User: The target is a glyoxalase-like domain-containing protein from Actinomycetes.

Target sequence: MAHQTRKTYARVLTNDLKDTVGVLRELVGRDPDFEVTFGRFDIALIGDFCVVAGTDEALDRYRGTVGPVIVADLDATVTLLEGAGAEVTVAPFEGPAGRGFLVRHPDGVEFEYVQFRPELARRVFG

Starting minibinder: MKEEFKKIAKSMSKEQIKKAYKIFSENYEGIHEEEGYEELLEEVYNFFKEEVISEFAEIAKDLVENGFKDDVDLFQEFMVEVYKEYRKVQ

Predicted complex (target, then binder):
């Protein structure tokens, strides 16, 4: 249970949050579940899309990463992935939607995992 | 640097580990801003200076002044080692 992923977003990196969300709002047919400014980023969760807006410089760290993948139990996910040979690249931190971390899977691909705050989880998953 | 980070993290007390990780975890947004990054580094440096014996204080000063300031990835590598120790004391 604790090791099962709950949702995987298609991340959209953009320099213009409003333009990108505007198109996705038409495609998805509803408003974002969540919208926040977090440091150098403006972030919107809409349907199955995670839109992250910022300058190219700010976005570069995330261009090669997969996710975010939403999990129920972040610490259990770290333990499971390390047991499979993955190596944490960014220790768990308090992000805008909840706790997150970055990890390199054994194949070399870097993923972002996030555990939603309870309020946001309720809003997204019902 | 990874081996040195491991040695530093393993030499830290339970309370030092908890404090260092808490500062990092709660201030992650600042890691990419010059003022926020500098403030985070100052807190880490003051922590080492006040809480760690003189041998590690010189290493921490060097890392803050010459490593972490110019290389966020290097700081992240250190915090991964701190996090590993944090998990042991939880």
């Amino acid at each position: 249970m604790a090791h099962q992923t709950r949702k995987t977003y298609a991340r959209v990196l953009t320099n213009d949050l409003k333009d990108t969300v505007g198109v996705l709002r038409e495609l998805v047919g509803r408003d974002p579940d969540f919208e926040v400014t977090f440091g150098r980023f403006d972030i919107a969760l809409i349907g199955d899309f995670c839109v992250v807006a910022g300058t190219d410089e700010a976005l570069d760290r995330y261009r090669g990463t997969v996710g975010p993948v939403i999990v129920a139990d972040l610490d259990a996910t770290v333990t499971l992935l390390e047991g499979a040979g993955a190596e944490v690249t960014v220790a768990p931190f308090e992000g805008p939607a909840g706790r997150g971390f970055l990890v390199r899977h054994p194949d070399g691909v870097e993923f972002e995992y996030v555990q939603f705050r309870p309020e946001l989880a309720r809003r997204v998953f019902g | 640097m990874k081996e040195e980070f491991k040695k530093i993290a393993k030499s830290m007390s339970k309370e030092q580990i908890k404090k260092a990780y808490k500062i990092f975890s709660e201030n992650y947004e600042g890691i990419h801003e010059e003022e926020g990054y500098e403030e985070l580094l100052e807190e880490v440096y003051n922590f080492f200076k006040e809480e760690v014996i003189s041998e590690f204080a010189e290493i921490a000063k060097d890392l803050v002044e010459n490593g972490f300031k110019d290389d966020v990835d290097l700081f992240q590598e250190f915090m991964v080692e701190v996090y590993k120790e944090y998990r042991k004391v939880q």

Model: All structures and effects on binding here are computed, not measured, and reflect how a structure prediction model judges the interface.

User: What happens with F24Y, E29K and R87K in the binder?

Model: Beforehand, F24 rests on target A91, E29 lies against target F38, and R87 forms a salt bridge with target E82. Predicted affinity increases, so this design becomes the reference and all three changes carry forward. Y24 hydrogen-bonds to A91's backbone and also reaches target F93, K29 extends to target G39, and K87 keeps the bridge. Binder H32 gains a backbone hydrogen bond with target R40. Tyrosine plausibly helps by adding a polar anchor to an aromatic ring, though no change is isolated.

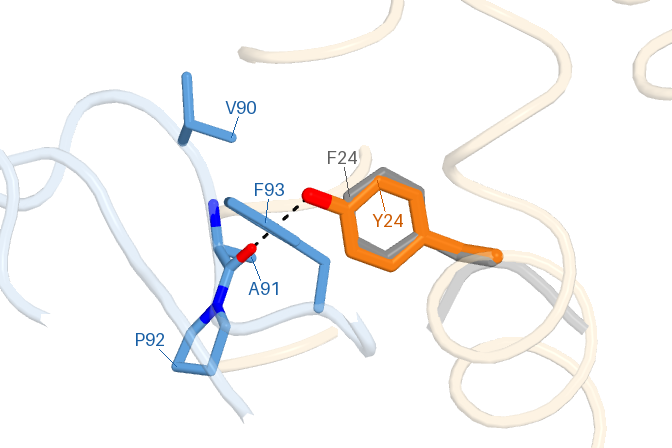
F24Y beside target V90, A91, P92 and F93, with the old side chain gray, the new one orange and target residues blue. Each close-up shows one of several predicted models, with close polar atoms joined by dashes; the text follows the consensus of the predictions, so the two can differ.

User: And Y24E with S25A?

Model: Y24 holds target A91 and F93, while S25 shares a backbone hydrogen bond with target E94. Predicted affinity falls sharply, and the binder cannot be placed reliably. Alanine can still make backbone bonds, so replacing the ring with a charge beside nonpolar residues is the likelier cause.

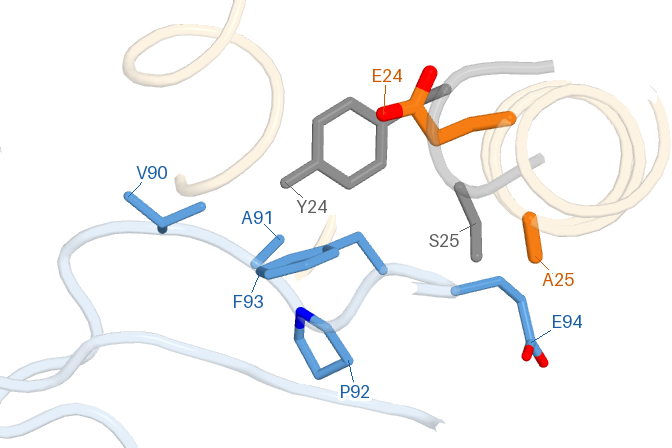
Y24E and S25A near the target stretch from V90 to E94.

User: How about Y24N, E26S and Y28D?

Model: Y24 lies along target A91 and F93, E26 grazes target E94, and Y28 nestles against target F38, V90 and F93. The modelled interface deteriorates badly. N24 and S26 find no lasting partner, and D28 only brushes F38 and E94. The hydrogen bonds from binder Y21 to target P92 and binder H32 to target R40 disappear too. Small polar side chains probably cannot cover this hydrophobic patch.

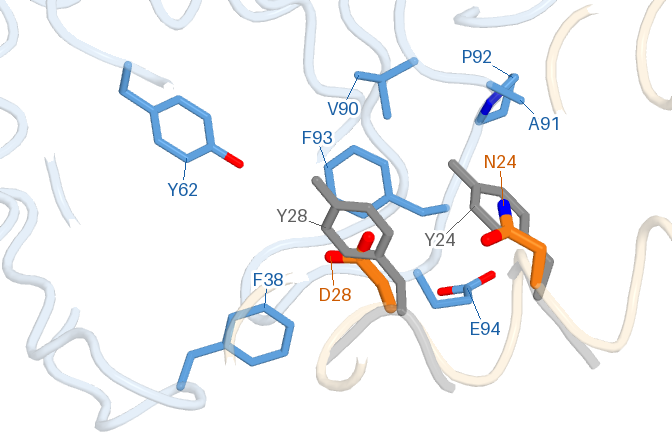
Y28D and Y24N with target F38, Y62 and V90 through E94.

User: What if Y24N is paired with Y28W?

Model: These replace the same tyrosines, which together cover target F38, V90, A91 and F93. Predicted affinity is lower. W28 retains the old tyrosine's partners, while N24 just skims target A91 and P92. Keeping a ring at 28 may explain why the loss is milder than in the previous design.

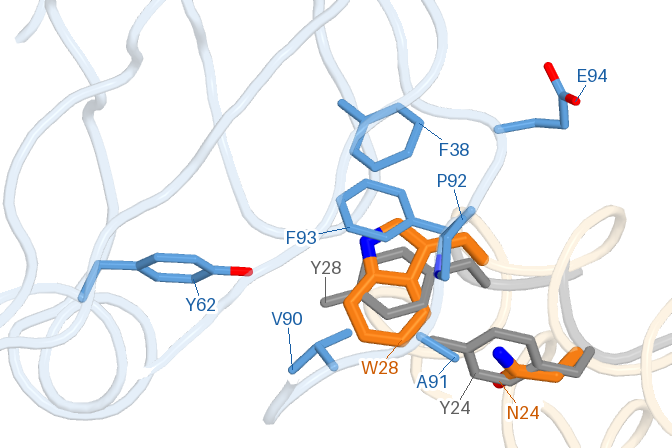
Y28W and Y24N amid target F38, Y62, V90, A91 and F93.

User: What do Y21E and Y28V do?

Model: Y21 hydrogen-bonds to the backbone of target P92, and Y28 spans target F38, V90 and F93. There is a large decrease in predicted affinity, with no dependable binding arrangement. Glutamate cannot donate tyrosine's hydrogen bond and valine has much less reach, so either could be responsible.

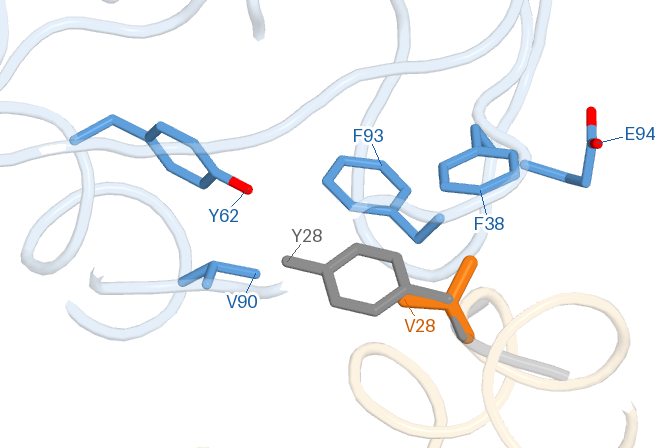
Y28V facing target F38, Y62, V90, F93 and E94.

User: Suppose the changes are E26R, H32M and E33A.

Model: E26 is at the fringe of target E94, and E33 touches target G39. H32 sits among target F38, F41 and Y62, hydrogen-bonding to Y62 and, backbone to backbone, to target R40. The modelled interface deteriorates. M32 keeps the aromatic neighbours but neither bond, R26 and A33 touch what their predecessors did, and binder K2 gains a salt bridge with target E87. A flexible chain at 32 may hold the backbone against R40 less well than a ring.

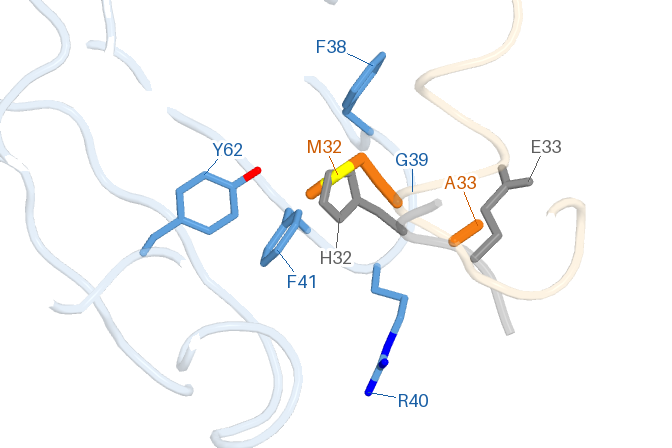
H32M and E33A by target F38, G39, R40, F41 and Y62.

User: How does a design with S25T, Y28K and H32D fare?

Model: S25 bonds to target E94's backbone, Y28 covers the hydrophobic patch, and H32 occupies the target's F38, F41 and Y62 cluster. Predicted affinity decreases. T25 loses the bond, and K28 only grazes F38. D32 still hydrogen-bonds to target R40 and Y62 but leaves F38, as does binder K29. Binder D73 gains a salt bridge with target R61, yet polar contacts apparently cannot make up for uncovering F38.

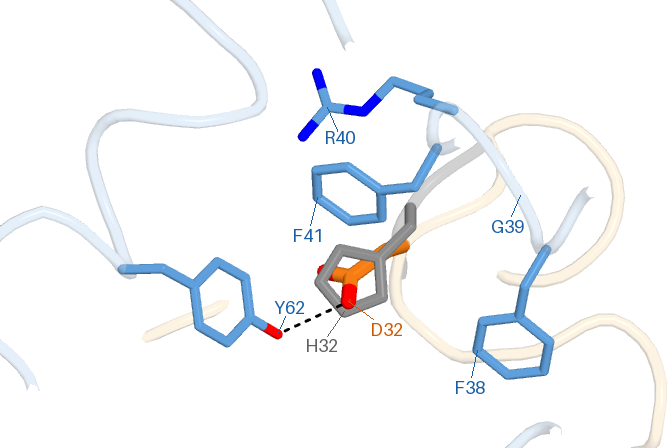
H32D among target F38, G39, R40, F41 and Y62.

User: What about Y21M and Y28I?

Model: The outgoing tyrosines supply the bond to target P92 and the cover over target F38, V90 and F93. Predicted affinity comes out lower. M21 has no hydroxyl and only skirts target A91 and P92, while I28 reaches F38 and F93 but misses V90. Binder S25 gains a hydrogen bond to target E94's backbone, and binder H32 loses its bond to target Y62. Greasiness alone seems insufficient to replace these tyrosines.

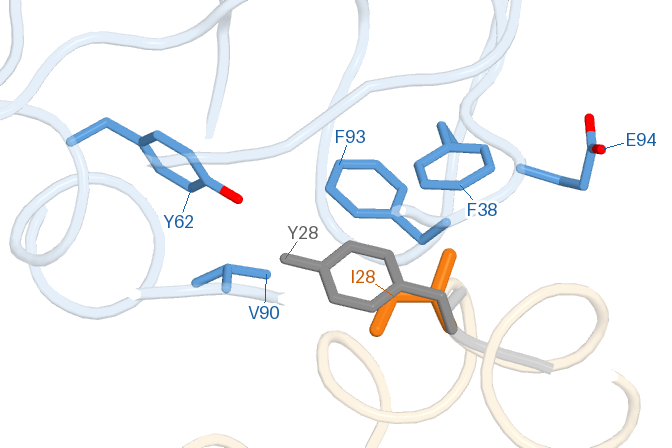
Y28I next to target F38, Y62, V90, F93 and E94.

User: And Y28E, I31V and Y83W together?

Model: Y28 covers its usual patch, I31 has no consistent target partner, and Y83, on another binder helix, lies against target V78, A91 and P92. This design has lower predicted affinity. E28 hardly meets target F38, V31 stays unengaged, and binder H32 slips off target Y62. W83 adds target V88 to the old partners, and salt bridges form with target E87 and R61. The charge at 28 probably outweighs those gains, leaving tryptophan's own effect unknown.

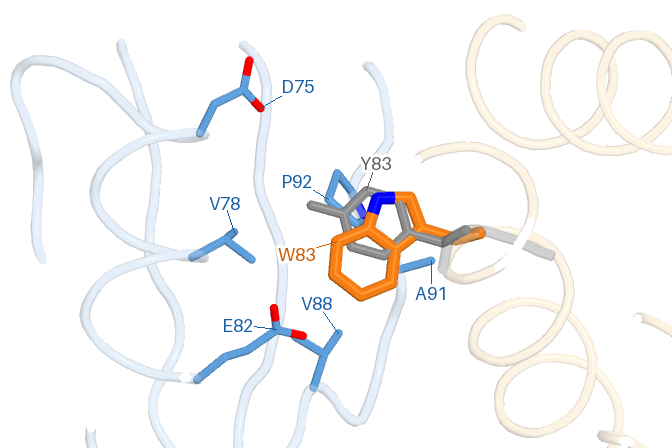
Y83W with target V78, E82, V88, A91 and P92.

User: What comes of S25L with I31V?

Model: S25 makes the backbone bond to target E94, and I31 holds nothing consistently. The modelled interface deteriorates. L25 trades that bond for contact with target F93, and V31 meets target F41. Other contacts appear, including a hydrogen bond from binder Q76 to target A91, but binder Y28 leaves target F38 and binder H32 loses its bonds to target R40 and Y62. The bulkier leucine may nudge the helix out of position.

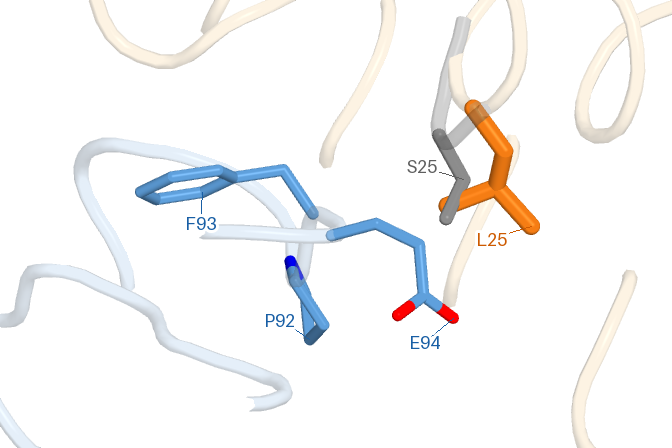
S25L alongside target P92, F93 and E94.

User: How do Y28G, M79K and Y83W play out?

Model: Y28 spans target F38, V90 and F93, M79 brushes target A91, and Y83 rests on target V78, A91 and P92. Predicted affinity drops steeply. The binder shifts, G28 makes no stable contact, and binder Y21 and Y24 lose their hydrogen bonds. K79 remains marginal, W83 again adds target V88, and binder I31 meets target R61 and Y62. Glycine is the main suspect, since it removes the side chain and tends to weaken helices.

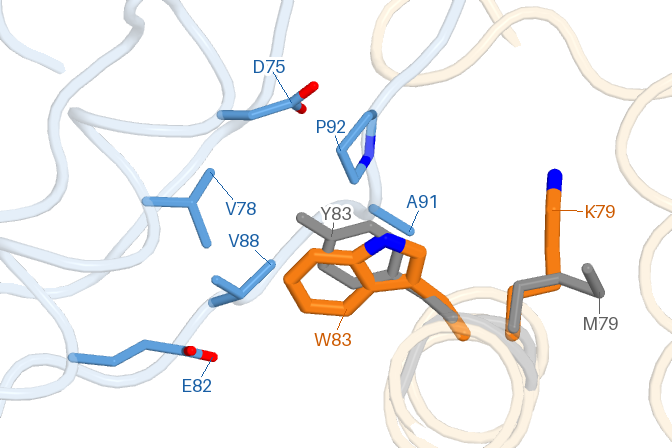
Y83W and M79K near target V78, E82, V88, A91 and P92.

User: What is the effect of E26K and I31L?

Model: E26 scarcely reaches target E94, and I31 has no regular partner. Predicted affinity is lower. K26 forms no salt bridge with E94, and L31 stays unengaged. Binder H32 loses its hydrogen bond to target Y62, but the contacts offer no clear explanation.

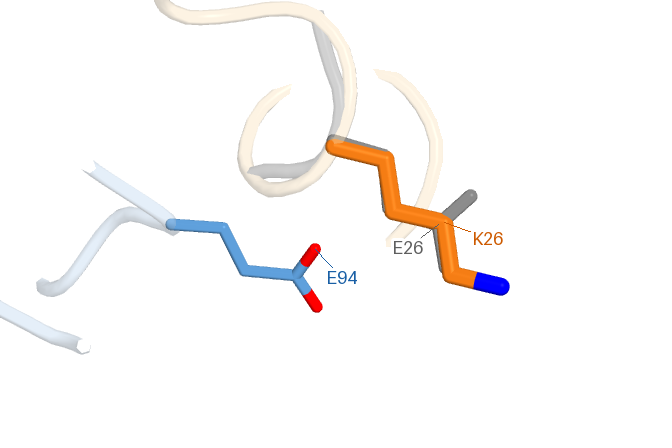
E26K beside target E94.

User: What about E26A, K29E and Y83L?

Model: E26 skims target E94, K29 lies on target F38 and G39, and Y83 touches target V78, A91 and P92. Predicted affinity is much lower. A26 stays peripheral, E29 keeps F38 and bonds to G39's backbone, and L83 exchanges V78 for target V88. Binder E33 takes up target R40, while binder H32 loses both R40 and target Y62. Leucine's shorter reach and the rearrangement around R40 may both contribute.

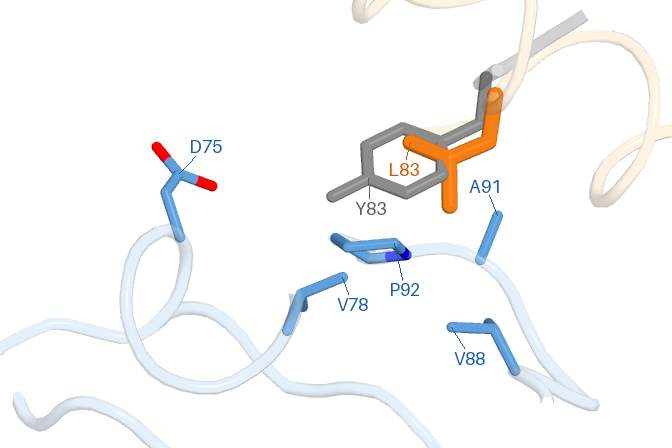
Y83L against target D75, V78, V88, A91 and P92.

User: And if Y24E is combined with V80F?

Model: Y24 grips target A91 and F93, and V80 sits against target V88 and T89. The modelled interface deteriorates severely, leaving no trustworthy placement. This echoes the earlier Y24E design, so the glutamate may be enough to explain it. Phenylalanine could crowd the target strand, but that cannot be separated out.

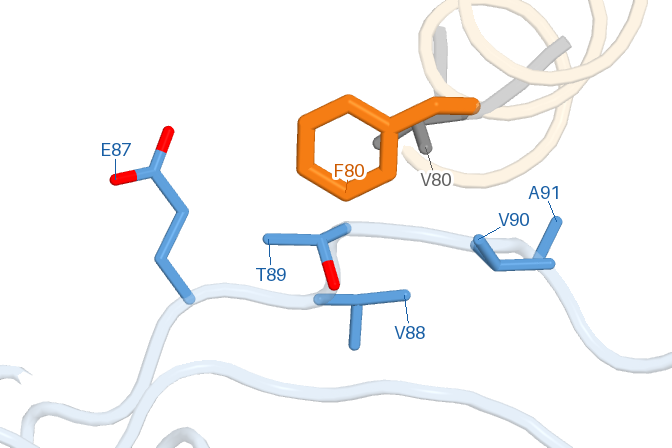
V80F by the target stretch from E87 to A91.

User: What happens with H32F and F56N?

Model: H32 contacts target F38, F41 and Y62, with hydrogen bonds to Y62 and the target R40 backbone, whereas F56 has no persistent target contact. Predicted affinity increases, making this the new reference with both changes kept. F32 retains F38, F41 and the R40 bond while giving up Y62, so the Y62 bond appears dispensable. A nonpolar ring probably suits the target's phenylalanines better. N56 does not engage the target, though an indirect effect remains possible.

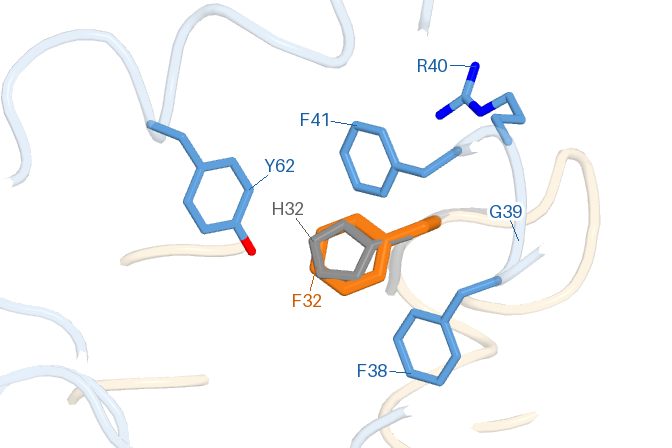
H32F with target F38, G39, R40, F41 and Y62.

User: How about V52S, Q76L and V89I in the binder?

Model: Only Q76 has a consistent partner, target V90. Against the new reference, predicted affinity decreases. L76 still touches V90, S52 and I89 remain off the interface, and binder Y28 gains a hydrogen bond to target Y62. These contacts do not account for the decline.

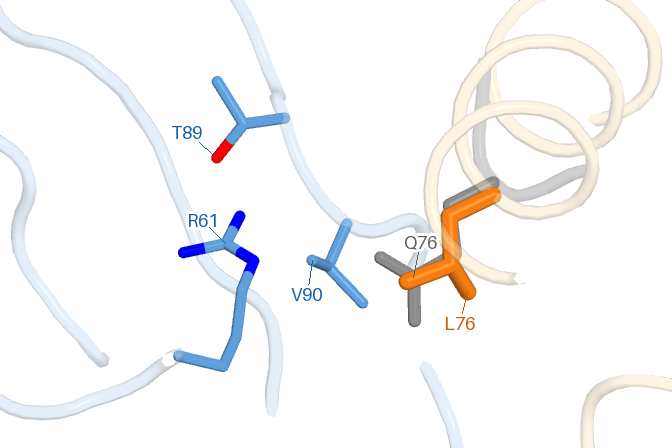
Q76L near target R61, T89 and V90.

User: What do E4K, A20L and V89I do?

Model: None of these binder residues has a lasting target contact. Predicted affinity is essentially unchanged, and the reference stands. The replacements also stay clear of the target, which probably explains the tolerance.

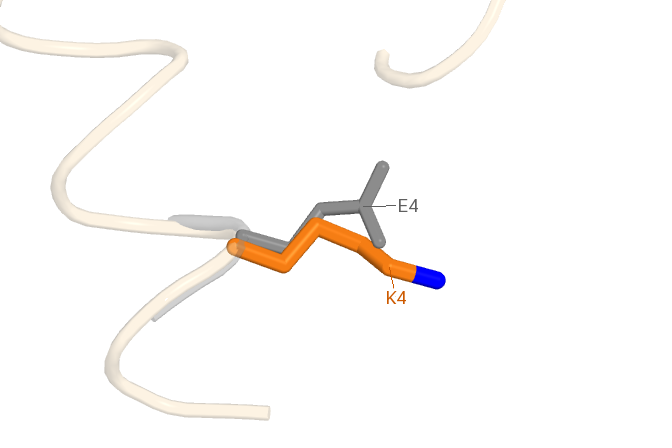
E4K, with no target residue close enough to be drawn.

User: Which design is best overall?

Model: It is the one carrying F24Y, E29K, H32F, F56N and R87K. Its predicted affinity is far higher than the starting design's, and its interface is modelled with confidence.

Final sequence: MKEEFKKIAKSMSKEQIKKAYKIYSENYKGIFEEEGYEELLEEVYNFFKEEVISENAEIAKDLVENGFKDDVDLFQEFMVEVYKEYKKVQ

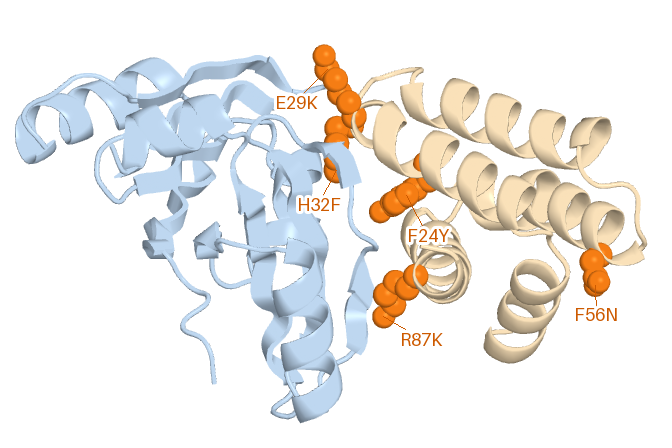
The whole final complex, with the target pale blue, the binder pale orange and side chains that differ from the start as orange spheres.

User: What does this target want from a binder?

Model: The predictions favor aromatic rings over its hydrophobic surface, anchored by hydrogen bonds to its backbone. On one binder helix, Y21 bonds to target P92, Y24 bonds to target A91 and touches target F93, Y28 spans target F38, V90 and F93, and F32 meets target F38 and F41 while its backbone pairs with target R40. Between them, a small S25 bonds to target E94, and K29 lies along target F38 and G39.

On the other helix, the favored design sets Q76 and V80 against the target's V88 to V90 strand, a large Y83 ring against target V78, A91 and P92, and a positive charge at 87 opposite target E82.

The predictions argue against charged or small residues at binder positions 24 and 28, losing tyrosine at 21 or the ring at 32 or 83, and adding bulk at 25. Extra salt bridges do not rescue designs that give up the central contacts. Because every design combines changes, these preferences for individual positions remain inferences.